# Side-chain recognition between a minibinder and a dTTP/UTP pyrophosphatase

The target was a dTTP/UTP pyrophosphatase from Chloroflexota, possibly a single domain of the protein, and its partner was a 67-residue minibinder.

Target sequence: MKLVLASESPRRQEILSWLGLPYEVQPSETAESLLPGELPHRVAWRIALEKATTVGQTREPGTLVLAADTIVVLDGAILGKPEDADEARGMLRELRGREHVVITGVALQRAGQPVEPTPTASTTTVRMRSYSDQEIDRYVASGDPMDKAGAYAIQHVDFAPVAAIKGCYLNVVGLPLCLVGGLLHRYGVSNRGDKICRDVVGHDVAAPRRHPDGDPGRGK

Starting binder sequence: MENLTKEELKKLNAFNLDLIAYLASKAEESKSKKSKDFLTKEHKTANRVLQKIIKVALKKYYGIDAQ

The site on the target combined a loop-rich surface around Arg129 and Gln155 to Ala163 with helical segments bearing Trp18, Tyr169 and Lys195 to Val201. The binder presented two helices and a short tail to it. All structures and binding outcomes here were computational, predicted rather than measured. Each variant was compared with the parent sequence, meaning the best design up to that point.

## 1. Leu58Val

Leu58, in the binder's second helix, lay against the target's Trp18 and Val200. Its replacement by valine was disfavored by the calculation, and leucine was kept. Valine still met Trp18 but no longer reached Val200, suggesting that it was too short to bridge these hydrophobic groups.

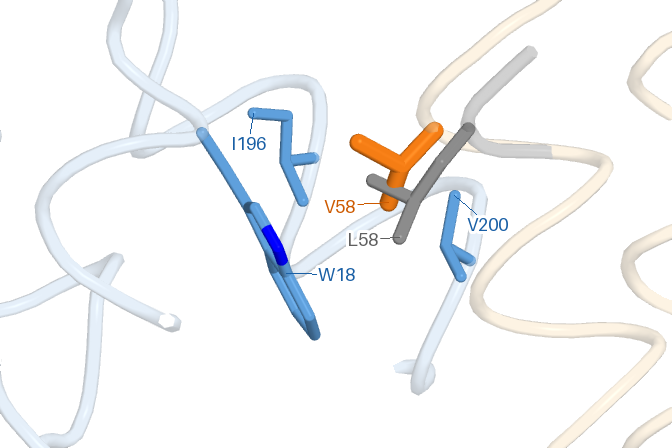
Leu58Val beside Trp18, Ile196 and Val200, with the old side chain in gray, the new one in orange and target residues in blue. Here and below, any dashes link polar atoms that lie close in one sampled model; only those that persist from model to model count as bonds in the text.

## 2. Ala57Lys

The neighboring Ala57 rested on target Val200. With lysine here, predicted binding was essentially unchanged, and the parent sequence stood. Lysine preserved that contact and added a hydrogen bond to the backbone of target Asp199, a gain perhaps offset by the cost of ordering a flexible chain.

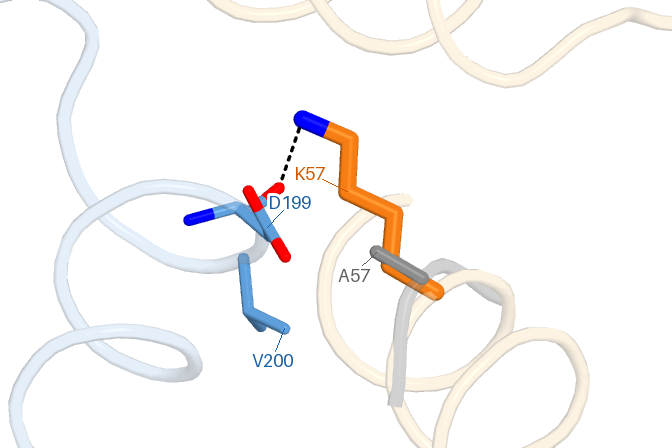
Ala57Lys with target Asp199 and Val200.

## 3. Tyr62Val

Tyr62, late in the second helix, contacted target Arg192, Lys195, Ile196 and Val200, and hydrogen-bonded to Asp199 and the Lys195 backbone. The valine variant was a far poorer predicted binder and was dropped. Of those contacts only Arg192 remained, and binder Lys6 lost its salt bridge to Asp199. Losing both the broad ring and its hydroxyl probably explained the large penalty.

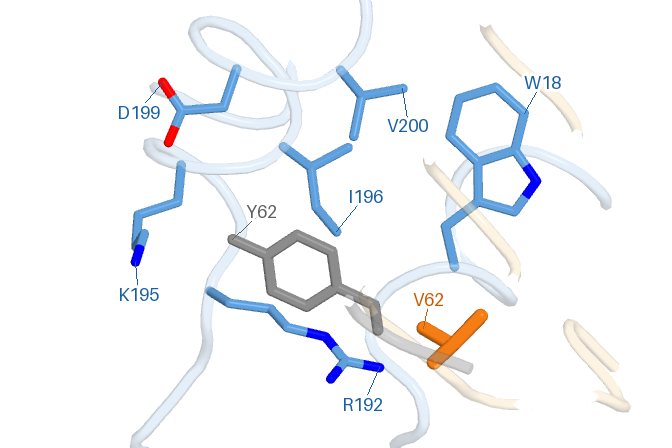
Tyr62Val among target Trp18, Arg192, Lys195, Ile196, Asp199 and Val200.

## 4. Asn13Ile

In the first helix, Asn13 formed a hydrogen bond to the backbone of target Val200. Isoleucine was predicted to be tolerated, without benefit, and was not adopted. It merely grazed target Asp199, Val200 and Val201, which implied that the original hydrogen bond had contributed little net stability.

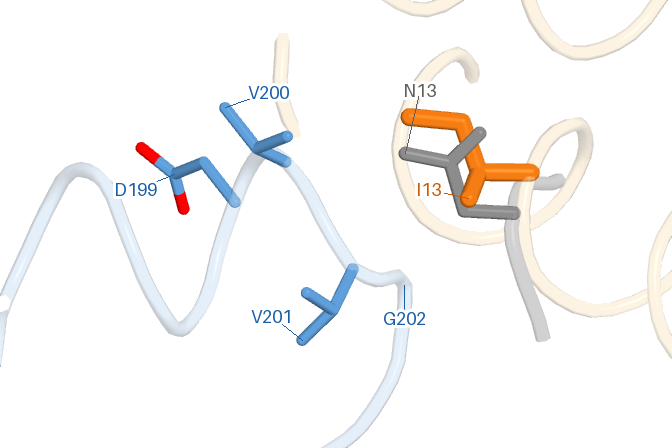
Asn13Ile beside the target segment from Asp199 to Gly202.

## 5. Leu50Glu

Leu50, in the second helix, made only glancing contact with target Tyr169. Glutamate was predicted to be severely damaging and was rejected. No reliable binding arrangement emerged, so new contacts could not be assigned. The charge may have been costly to bury, or the leucine may have supported the binder's own fold.

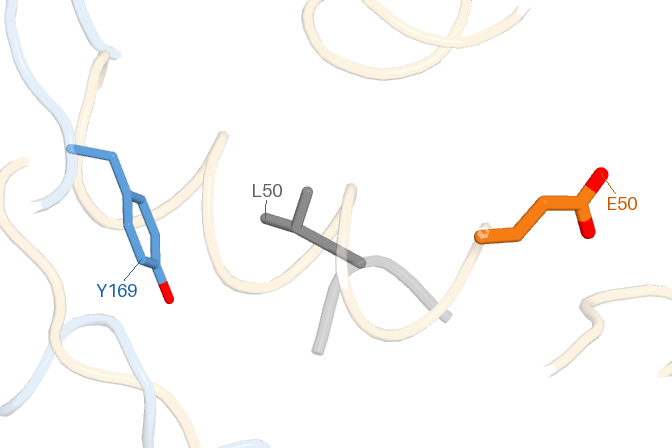
Leu50Glu near target Tyr169, with the variant superimposed on the pose of the parent sequence.

## 6. Leu58Met

Methionine replaced the binder leucine that spanned target Trp18 and Val200. By the model, this variant was less likely to bind, so leucine stayed. Methionine retained both partners and also reached target Ile196, so its contacts did not explain the decline. Together with the valine result, this suggested that leucine's particular shape mattered beyond its hydrophobicity.

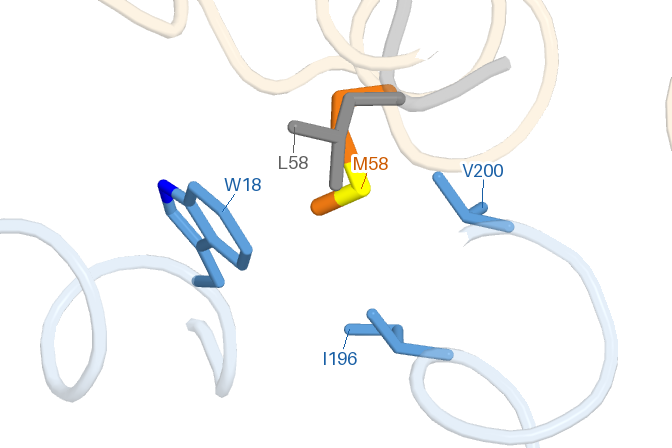
Leu58Met with target Trp18, Ile196 and Val200.

## 7. Asn13Arg

Binder Asn13, hydrogen-bonded to the backbone of target Val200, was changed to arginine. The calculation favored this substitution, and it entered the parent sequence. Arginine lay along target Val200 and Val201, hydrogen-bonded to the Val201 backbone and formed a salt bridge with Asp204. Its length probably let it combine surface contact with polar bonding, as neither asparagine nor isoleucine had done.

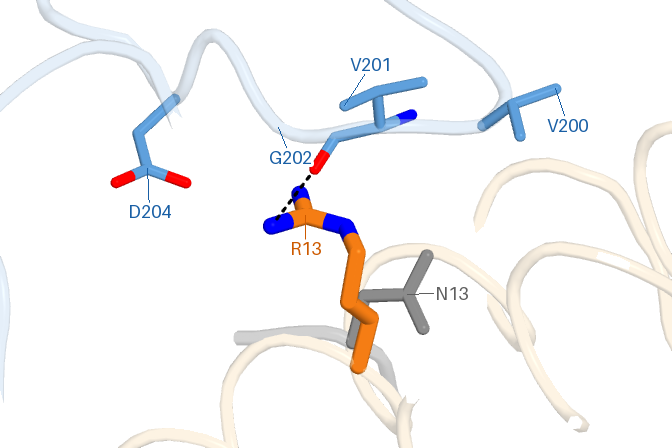
Asn13Arg with target Val200, Val201, Gly202 and Asp204.

## 8. Ile64Met

Ile64, in the binder's tail, leaned on target Trp18. Methionine made a much poorer predicted binder and was discarded. It touched target Ser17 as well as Trp18, but binder Gln67 lost its hold on target Glu14, and binder Arg13 its salt bridge. The stiffer, branched isoleucine may have been better at keeping the tail in place.

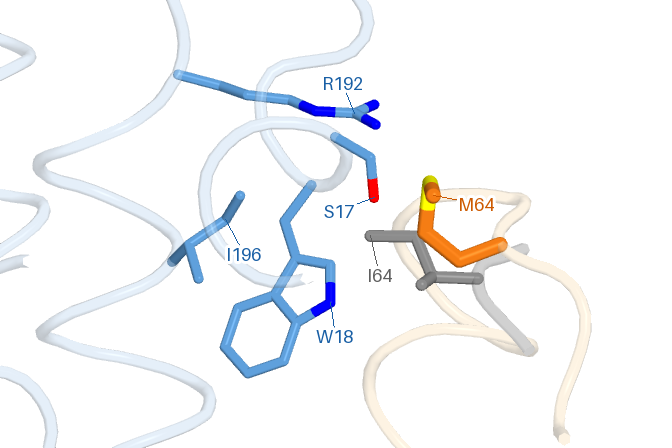
Ile64Met near target Ser17, Trp18, Arg192 and Ile196.

## 9. Ala57Phe

Phenylalanine was introduced where binder Ala57 touched target Val200. The change was disfavored by the calculation, and alanine remained. The ring contacted both Asp199 and Val200 of the target, and no lost contact accounted for the result. Since lysine had been tolerated, rigid bulk may have been harder to accommodate here than flexible length.

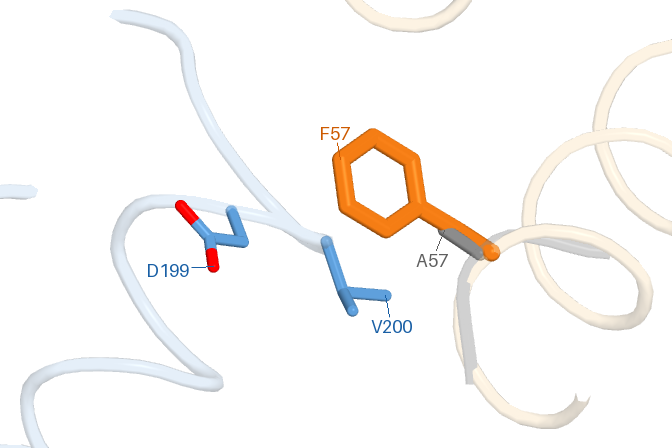
Ala57Phe beside target Asp199 and Val200.

## 10. Leu17Phe

Leu17, in the first helix, had no persistent contact with the target. Phenylalanine was predicted to be advantageous and joined Arg13 in the parent sequence. Its ring reached target Ile165, Tyr169 and His203, probably covering a largely nonpolar patch that leucine had left unused. Binder Lys10 gained a salt bridge to target Asp199, while the one between binder Arg13 and target Asp204 disappeared.

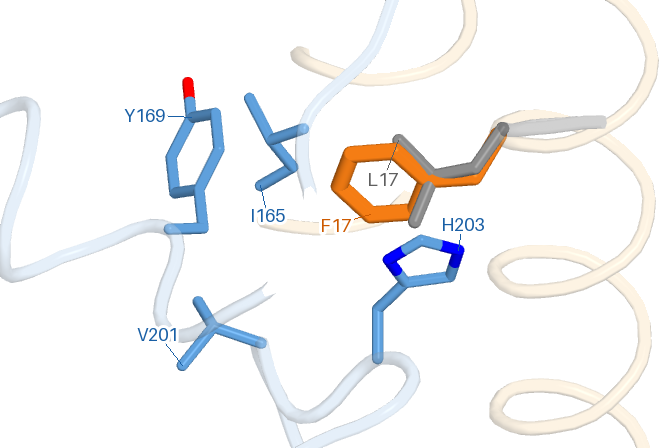
Leu17Phe with target Ile165, Tyr169, Val201 and His203.

## 11. Arg13Tyr

Binder Arg13 now lay against target Val200 and Val201 and hydrogen-bonded to the backbone at Arg198, Asp199, Val200 and Gly202. The tyrosine variant was about as likely to bind, by the model, and arginine was retained. Tyrosine contacted Val201 and hydrogen-bonded to its backbone. A long side chain with a polar tip thus seemed to matter more than positive charge.

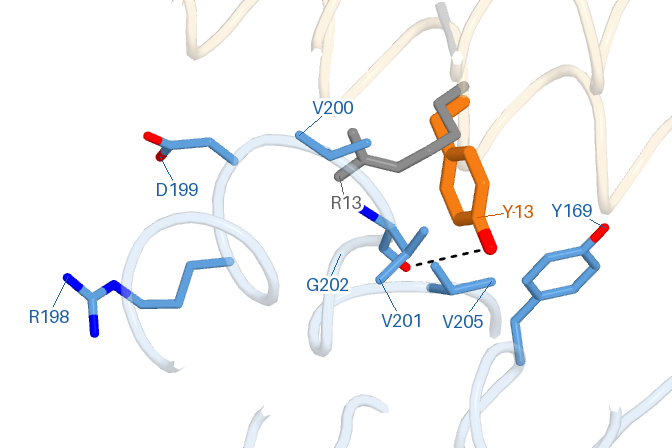
Arg13Tyr with target Tyr169, Val205 and the segment from Arg198 to Gly202.

## 12. Gln51Tyr

Gln51, in the second helix, touched target Gln155 and hydrogen-bonded to target Tyr169. Tyrosine gave a poorer predicted binder and was not carried forward. The new ring found no lasting partner, and binder Ile54 also lost contact with Tyr169. The slender glutamine amide apparently fitted a polar spot that a rigid phenol could not use.

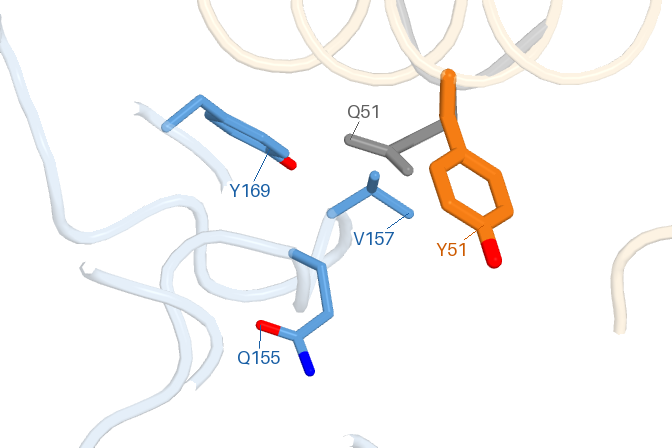
Gln51Tyr near target Gln155, Val157 and Tyr169.

## 13. Arg48Lys

Arg48, a turn earlier in the same helix, rested against target Val157. With lysine there, the calculation showed little difference, and the parent sequence was unchanged. Lysine made the same contact, consistent with an interaction through the hydrocarbon stem that both residues possess, with no particular need for arginine's guanidinium group.

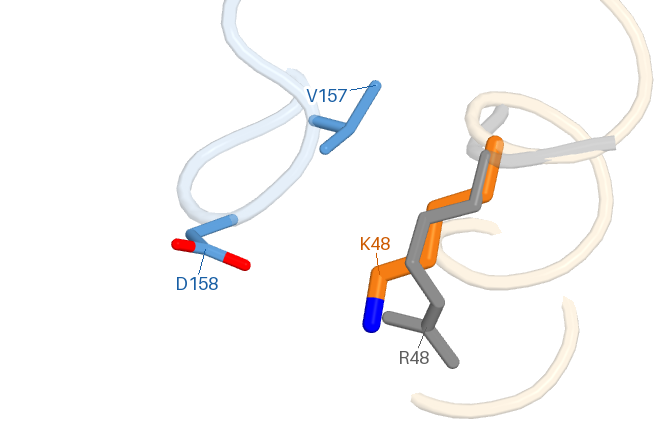
Arg48Lys beside target Val157 and Asp158.

## 14. Glu28Pro

Glu28, in the first helix, contacted and hydrogen-bonded to target Ser130. Proline was predicted to be tolerated but offered no gain, so glutamate stayed. Proline only brushed Ser130, suggesting that the hydrogen bond was dispensable. Although proline often disrupts helices, this position may have been close enough to the helix end to accept it.

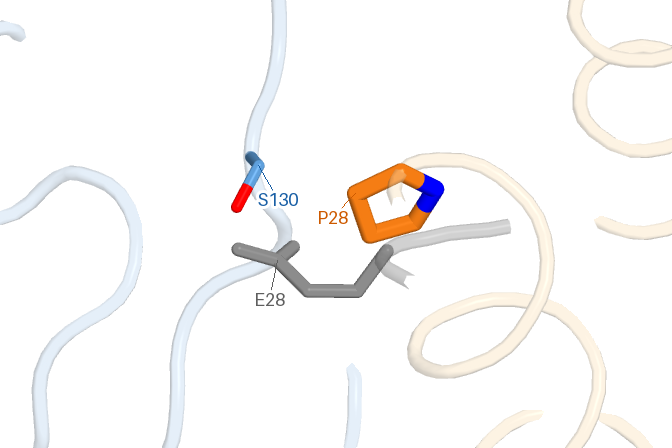
Glu28Pro next to target Ser130.

## 15. Tyr62Asn

Asparagine replaced binder Tyr62, which nestled among target Arg192, Lys195, Ile196, Asp199 and Val200 and hydrogen-bonded there. The calculation strongly disfavored the variant, and tyrosine was kept. Asparagine scarcely reached target Trp18 and Arg192, and new contacts from binder Tyr61 to Lys195 and Val200 did not compensate. Polar or nonpolar, a short residue seemed unable to fill this position.

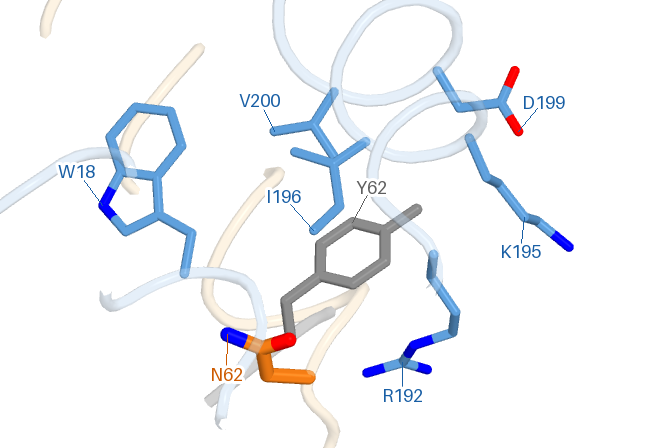
Tyr62Asn among target Trp18, Arg192, Lys195, Ile196, Asp199 and Val200.

## 16. Ala24Leu

Ala24, in the first helix, sat against target Ala163. With leucine in its place, the design was far less likely to bind, by the model, and was set aside. The complex could not be modelled with confidence. An alanine pair allows backbones to approach closely, so a plausible explanation was that leucine had no room.

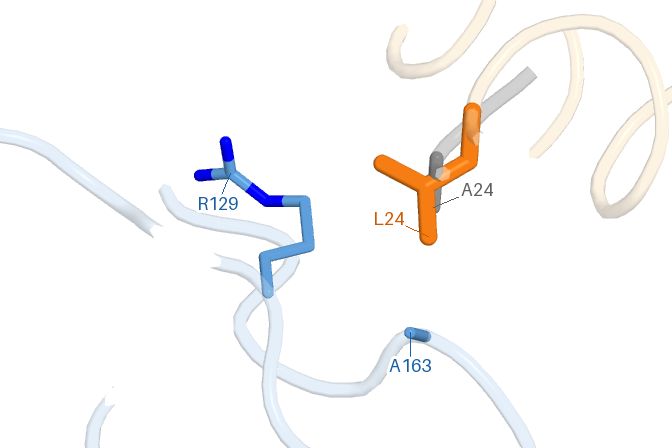
Ala24Leu near target Arg129 and Ala163, with the variant overlaid on the pose of the parent sequence.

## 17. Ile64Glu

Glutamate took the place of Ile64, the tail residue lying on target Trp18. This substitution was predicted to be highly damaging, and isoleucine remained. Glutamate made no stable target contact, and binder Tyr62 lost its hydrogen bond to the backbone of target Lys195. A carboxylate was probably ill suited to the indole surface, though the methionine result indicated that shape counted too.

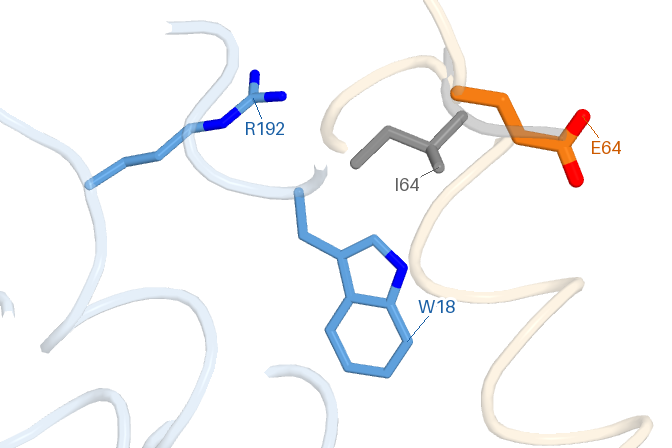
Ile64Glu near target Trp18 and Arg192.

## What the predictions favored

The best design was Asn13Arg/Leu17Phe, a far better predicted binder than the starting sequence, with a confidently modelled interface.

Final binder sequence: MENLTKEELKKLRAFNFDLIAYLASKAEESKSKKSKDFLTKEHKTANRVLQKIIKVALKKYYGIDAQ

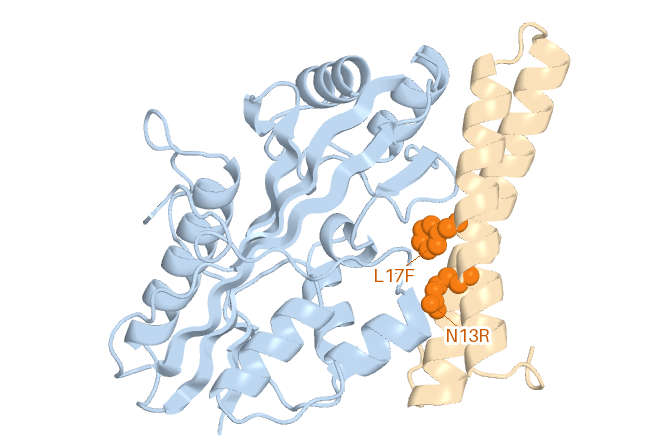
The whole final complex, with the target in pale blue, the binder in pale orange and the Asn13Arg/Leu17Phe side chains as orange spheres.

On the binder's first helix, the predictions favored an aromatic ring at position 17, facing target Ile165 and Tyr169, and a long hydrogen-bonding residue at 13, reaching the target around Val201. Arginine and tyrosine served about equally there. Position 24 was best left as a small alanine opposite target Ala163.

On the second helix and tail, they favored Tyr62 against target Lys195 to Val200, and the branched hydrophobic Leu58 and Ile64 on target Trp18. They also preferred a nonpolar Leu50, despite its slight contact, and the Gln51 amide beside target Tyr169. Binder positions 28, 48 and 57 each accepted a substitution without predicted gain.

The changes to avoid, by the model, were short residues at binder position 62, negative charge at 50 or 64, bulk at 24, aromatic rings at 51 or 57, and even conservative hydrophobic exchanges at 58 or 64. Added contacts alone did not reliably signal a better predicted binder.